# A minibinder against a Lactiplantibacillus plantarum recombinase

The binder covered a largely helical surface of a tyrosine-type recombinase/integrase from Lactiplantibacillus plantarum, where hydrophobic side chains lay among polar and charged ones. The target sequence may represent a single domain of that protein, and the binder was a chain of 67 residues with three helices.

Target sequence: MGDFLLGYHYYLADVNRLALLIISQSGLRAGECIALKYEDLDFLHKTIRVDESWDSHHSIIKEPKTKNAKRTLPIPPKVMKILEGWIHYHRKVLFQNGISNPNHFLLYK

Starting binder sequence: SPPSKAENKATIAEAIAITKELAKDDPELVETFTKNAKKAVDDPEKMKMYRLLLIELKKMKAERDAQ

Structure prediction before any mutation:
């Protein structure tokens, strides 16, 4: 049976798996993936917008190094469905645990 | 010393093979994965991520096989 990587429940306890799925399907750099916000996902057009990158050396978010690094990438529909399910779950869990995510980071924990 | 090109190719081939097995019903997902993975072979920073990804793919496969 071809479980489709394989429902969002595989990602619930380990956001690293979700990051690796996103990177493998988009070609993003790790810092760009960490900087993704809910609003960067366009579920109608099946795209991810890349506007910012995490700088691990300074622990800050900054713009990508080049103008070509600010871009919009197509994402396979089933990956977008996983991400949509993830956002609904993620908001619920953060709310239930009293955790604020004011910047709407996709991978906040 | 950094892994050889041959070692990188082997890592990428295994990651692709597991992805094909786990996502066989999703040819677009497999095609996109394969395209991006092959670009990583000569990119040391991407290869660090694909070595981690292979570890996770093996875990996901083991979890599926245990169901």

Every structure and outcome described here reflects a prediction model's view of the interface, and none is a laboratory measurement.

In the starting model, binder helix 3 ran past target Y10, R17, L20 and A30. Helix 2 lay against target F4, S24, Q25, P76 and V79, while D26, in the binder loop leading into that helix, formed a salt bridge with target K78. Each candidate was made from the running best, initially the starting design, and compared with it. All substitutions were in the binder.

## Helix 3 and the binder's loops

The substitution K59Y, in helix 3, was predicted to be deleterious. The original lysine had only grazed target R17, and with tyrosine there the binder could not be placed confidently. Removing a positive charge near an arginine might seem helpful, and so faint a contact did not explain the setback. The starting design remained the running best.

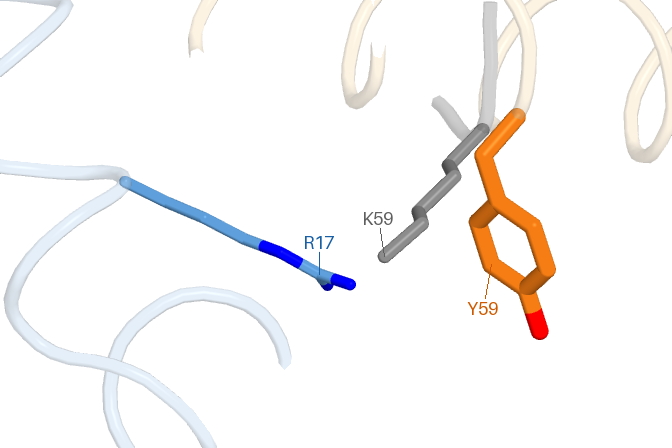
K59Y is shown near target R17, with the old side chain in gray, the new one in orange and the target's residues in blue. Each close-up shows one of several predicted models, with close polar atoms joined by dashes; a bond that most other predictions lack is treated as absent in the text.

Pairing K24I, in a loop, with M60Q, in helix 3, was also predicted to be deleterious. Binder K24 had made no consistent contact, and M60 had just brushed target Y11 and R17. The candidate had no reliable docking position and was set aside. One substitution made a loop greasier and the other made a helix more polar, but their effects could not be separated.

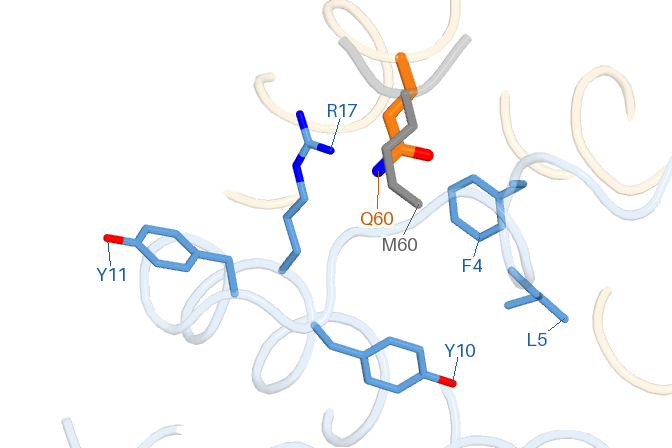
M60Q is shown with target F4, L5, Y10, Y11 and R17.

For K46D, in helix 3, the prediction was beneficial. The lysine had scarcely reached target G27, whereas the aspartate formed a salt bridge with target R29. The binder shifted: its D43 also paired with R29 and its M49 settled against target I23. Meanwhile, binder D26 lost its packing on target K78, and binder E28 and T32 lost theirs on target P76. Offering the arginine an opposite charge probably outweighed those losses. K46D was carried forward into the running best.

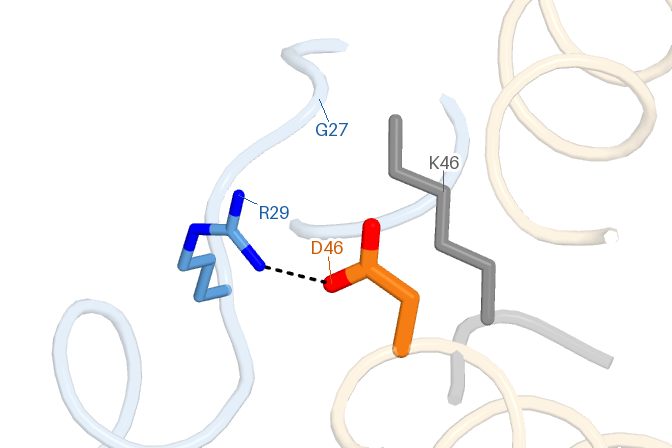
K46D is shown with target G27 and R29.

E56M, further along helix 3, was predicted to be strongly deleterious. The glutamate had rested against target R17 and formed a salt bridge with it. Methionine offered length but no charge, and no convincing complex emerged. The design may, at this stage, have depended on that pairing to hold helix 3 in place, and the glutamate stayed.

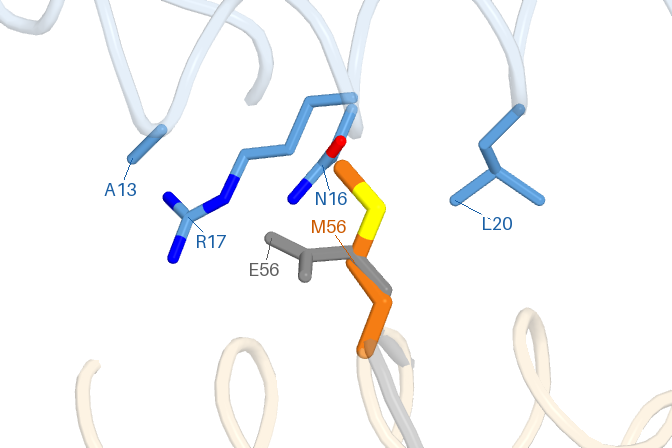
E56M, laid onto the earlier design's pose, is shown with target A13, N16, R17 and L20.

A deleterious prediction came with K59L. As with tyrosine, replacing the lysine that skimmed target R17 left the binder's placement uncertain. Neither an aromatic nor an aliphatic side chain suited the position, perhaps because it favors a flexible, water-friendly residue, though the contacts could not establish that. K59 was retained.

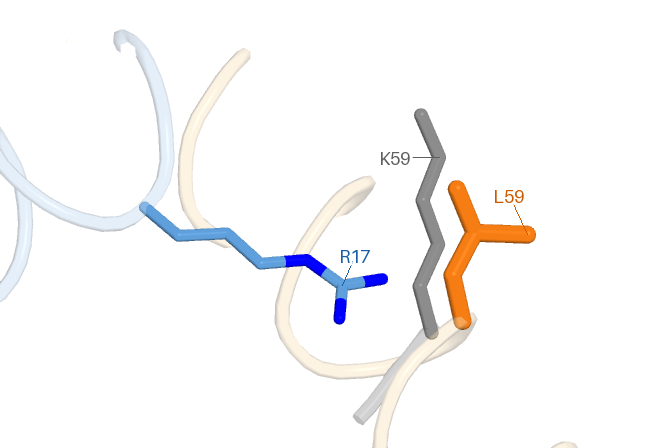
K59L is shown near target R17.

Together, D43Y in a loop and E56D in helix 3 were predicted to be deleterious. Binder D43 had formed a salt bridge with target R29, and E56 another with target R17. Tyrosine removed the first charge and aspartate shortened the reach of the second. The model found no dependable arrangement, and the pair was dropped without showing which substitution mattered more.

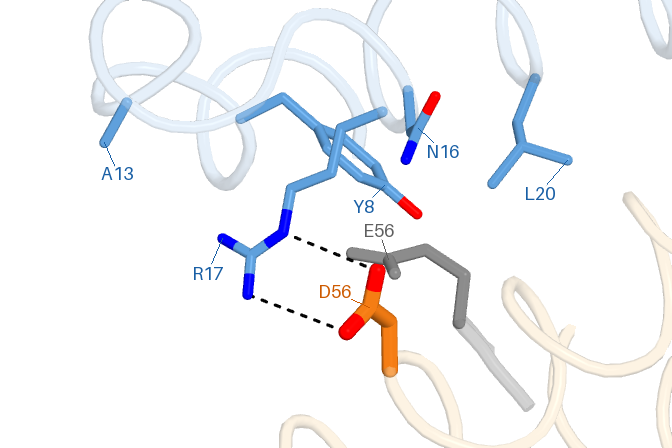
E56D, from the candidate that also carried D43Y, is shown with target Y8, A13, N16, R17 and L20.

On its own, E56D was predicted to be severely deleterious and was discarded. Aspartate kept the charge with which glutamate had engaged target R17, yet the binder lost its well-defined position. A side chain shorter by one methylene may have reached and packed less well, and aspartate is also less comfortable in a helix. Conserving charge was not enough.

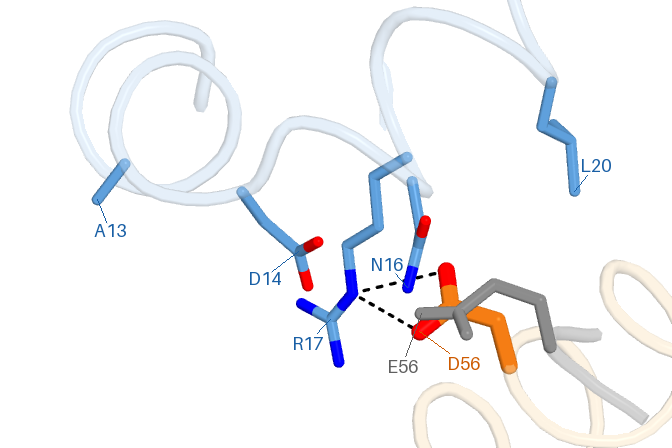
E56D is shown with target A13, D14, N16, R17 and L20.

L53V, in helix 3, was predicted to be deleterious. Leucine had nestled against target L20, and the valine candidate gave no trustworthy docking. Valine is hydrophobic too, but it is shorter and branches next to the backbone, so it probably covered L20 less well and supported the helix less. The running best kept L53.

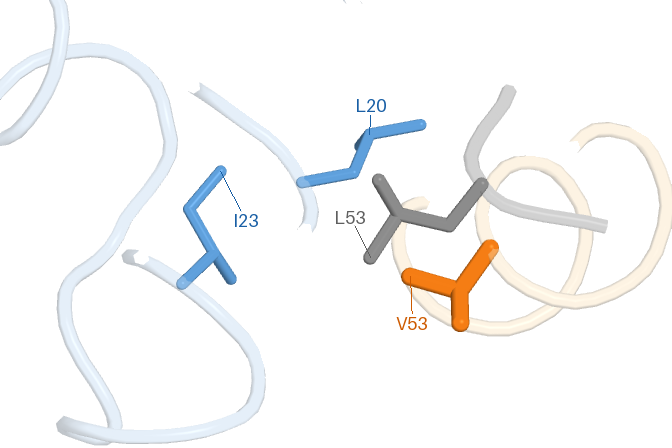
L53V is shown with target L20 and I23.

## Helices 1 and 3 facing the target's N-terminal region

In helix 1, L22R drew a strongly deleterious prediction. The leucine had made only glancing contact with target M1 and F4, yet arginine left the complex without a clear arrangement. A long, charged side chain was plausibly a poor fit for these nonpolar neighbors, although it could also have disturbed the binder's own packing. It was not kept.

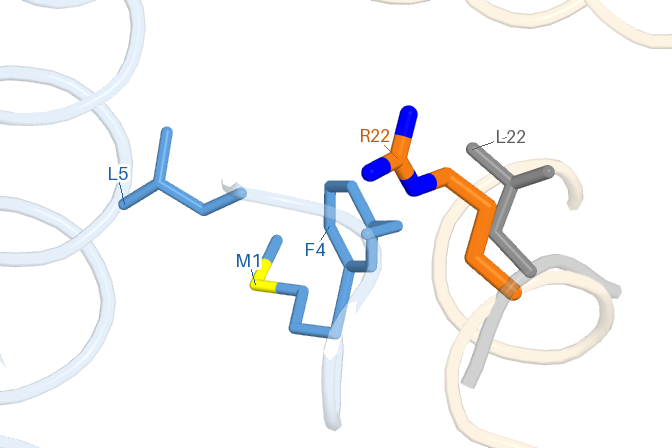
L22R, laid onto the earlier design's pose, is shown with target M1, F4 and L5.

E56S, in helix 3, was predicted to be highly deleterious as well. Serine was too small and uncharged to reproduce the glutamate's packing and salt bridge with target R17, and the model could not settle on a placement. It likely gave up those interactions without supplying anything in return. The running best still differed from the start only by K46D.

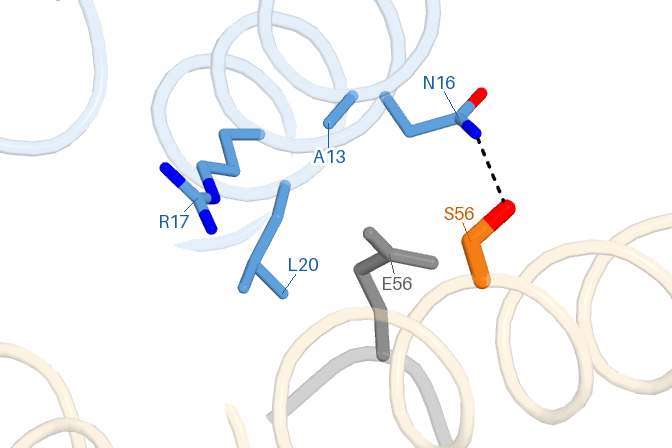
E56S is shown with target A13, N16, R17 and L20.

## Helix 2 against target Q25

The substitution T32N, in helix 2, was predicted to be beneficial. Threonine had packed against target Q25, and asparagine preserved that contact while adding a hydrogen bond to the same residue. An amide can both donate and accept hydrogen bonds, which probably made it a better partner for the glutamine. T32N joined K46D in the running best.

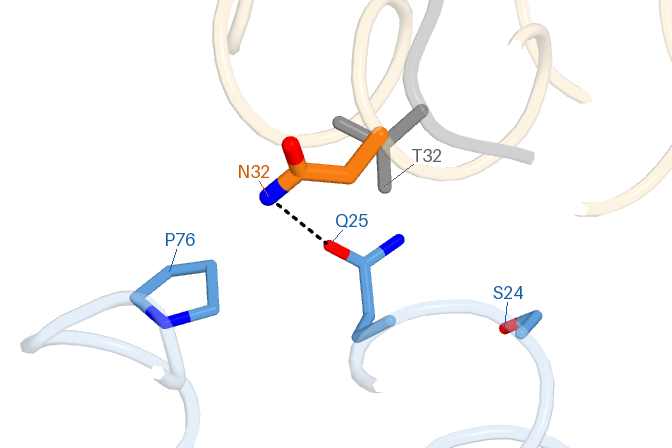
T32N is shown with target S24, Q25 and P76.

The combination of L29K, in helix 2, and D43E, in a loop, was predicted to be markedly deleterious. Binder L29 had packed against target M1, L5, Q25 and P76 and made a backbone hydrogen bond to Q25, while binder D43 had paired with target R29. No credible complex was obtained, and neither substitution was kept. A charge in largely nonpolar surroundings was a plausible cause, but the longer acid at position 43 might also have contributed.

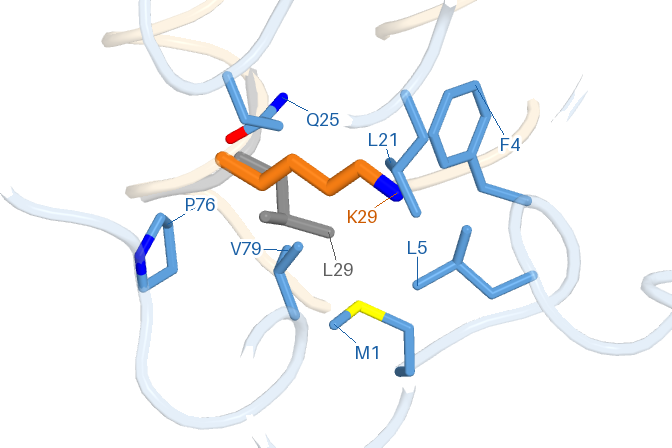
L29K, laid onto the earlier design's pose, is shown with target M1, F4, L5, L21, Q25, P76 and V79.

L29Y was predicted to be neutral. Tyrosine retained the leucine's backbone hydrogen bond and packing with target Q25, but exchanged the contacts with target M1, L5 and P76 for one with target L21. The position apparently accommodated either large, uncharged side chain, with the gains and losses roughly balancing. Leucine remained in the running best.

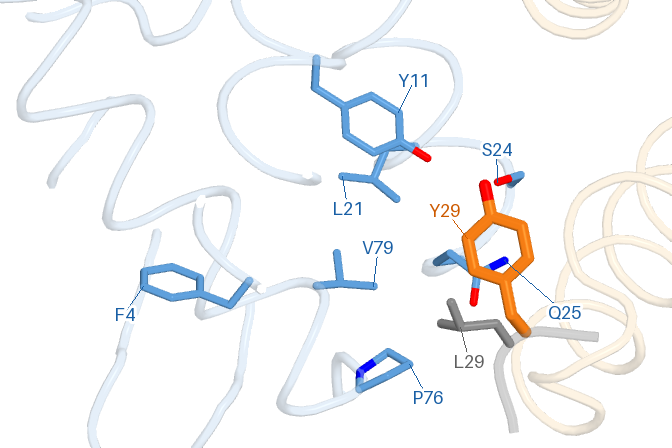
L29Y is shown with target F4, Y11, L21, S24, Q25, P76 and V79.

## Around target F4, L20 and K78

A beneficial prediction followed T19F, in helix 1. The threonine had made no lasting contact with the target, whereas phenylalanine reached target F4 and L20. Its large ring probably buried hydrophobic surface that the small, polar side chain had left uncovered, giving helix 1 a greater share of the interface. T19F was added to the running best.

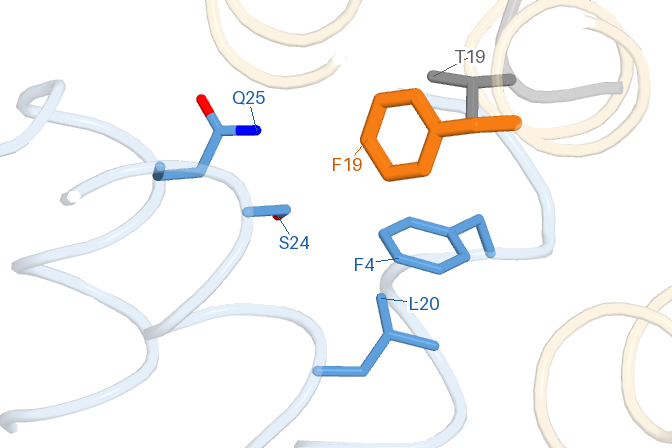
T19F is shown with target F4, L20, S24 and Q25.

A17E, in helix 1, combined with E56L, in helix 3, was predicted to be beneficial. Binder position 17 had no steady contact before or after. At position 56, glutamate had packed on target R17 and L20 and formed a salt bridge with R17, whereas leucine packed on target N16 and L20. Both substitutions were carried forward, and neither could be credited alone.

The salt bridge at position 56 was therefore dispensable in this design. Leucine may have fitted beside L20 in a way that methionine, aspartate and serine could not. However, those had been tried before T32N, T19F and A17E were present, so the rest of the binder may have made the difference.

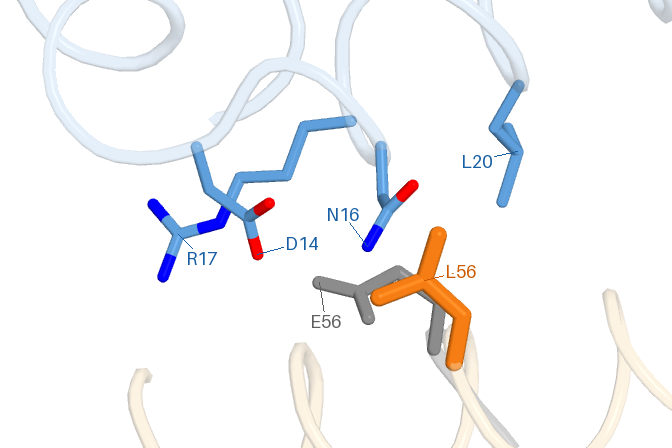
E56L is shown with target D14, N16, R17 and L20.

L22Y, in helix 1, was predicted to be strongly deleterious. In the running best, the leucine now packed against target F4. Tyrosine lost that contact and only brushed target M1, and the binder shifted. Taken with the arginine result, this suggested that the position needed a compact, nonpolar side chain, and L22 was retained.

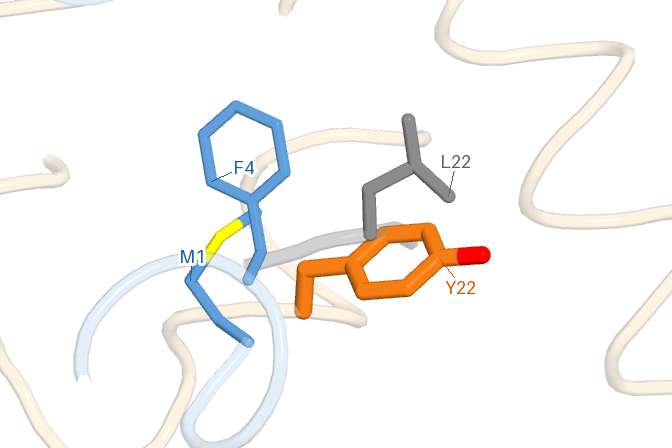
L22Y is shown with target M1 and F4.

For D26E, in the loop before helix 2, the prediction was neutral. Both acids formed a salt bridge with target K78, and the longer glutamate also packed against K78 and target L5. The extra contact brought no clear advantage, possibly because the loop could present either acid adequately. The running best was unchanged.

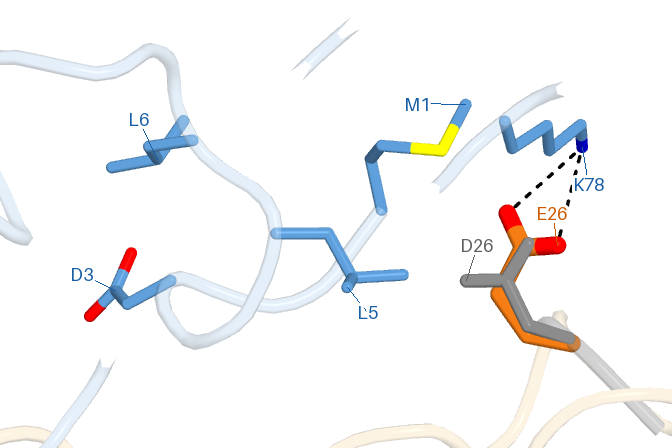
D26E is shown with target M1, D3, L5, L6 and K78.

## The whole interface

The overall best design carried A17E, T19F, T32N, K46D and E56L. It was predicted to be far better than the starting design, with a confidently modelled interface.

Final binder sequence: SPPSKAENKATIAEAIEIFKELAKDDPELVENFTKNAKKAVDDPEDMKMYRLLLILLKKMKAERDAQ

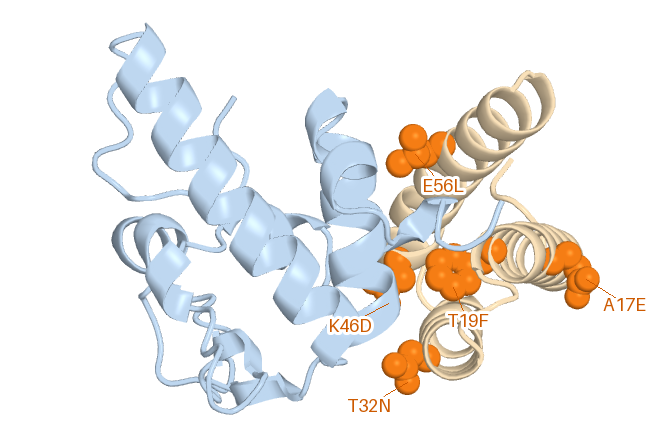
The whole final complex is shown with the target in pale blue, the binder in pale orange and the side chains that differ from the start as orange spheres.

The predictions favored a hydrophobic center around target L20, covered by binder F19, L53, L56 and L57. Beside it, binder L22 lay against target F4, and M49 against target I23, R29 and A30. Along helix 2, they favored a large, uncharged residue at binder position 29 and an amide at position 32, both meeting target Q25. Binder F33 and N36, which were never varied, hydrogen-bonded to the backbone of target S24.

Around this center, the predictions favored acids opposite the target's basic residues: binder D43 and D46 at R29, and either aspartate or glutamate at position 26 for K78. Binder E63 maintained a salt bridge with target R17.

They disfavored shortening binder L53 to valine, placing arginine or tyrosine at position 22, and replacing K59 with tyrosine or leucine. Position 56 called for particular care: methionine, aspartate and serine fared poorly in place of glutamate, and leucine was favored only as tested, alongside A17E in a binder that already carried F19, N32 and D46.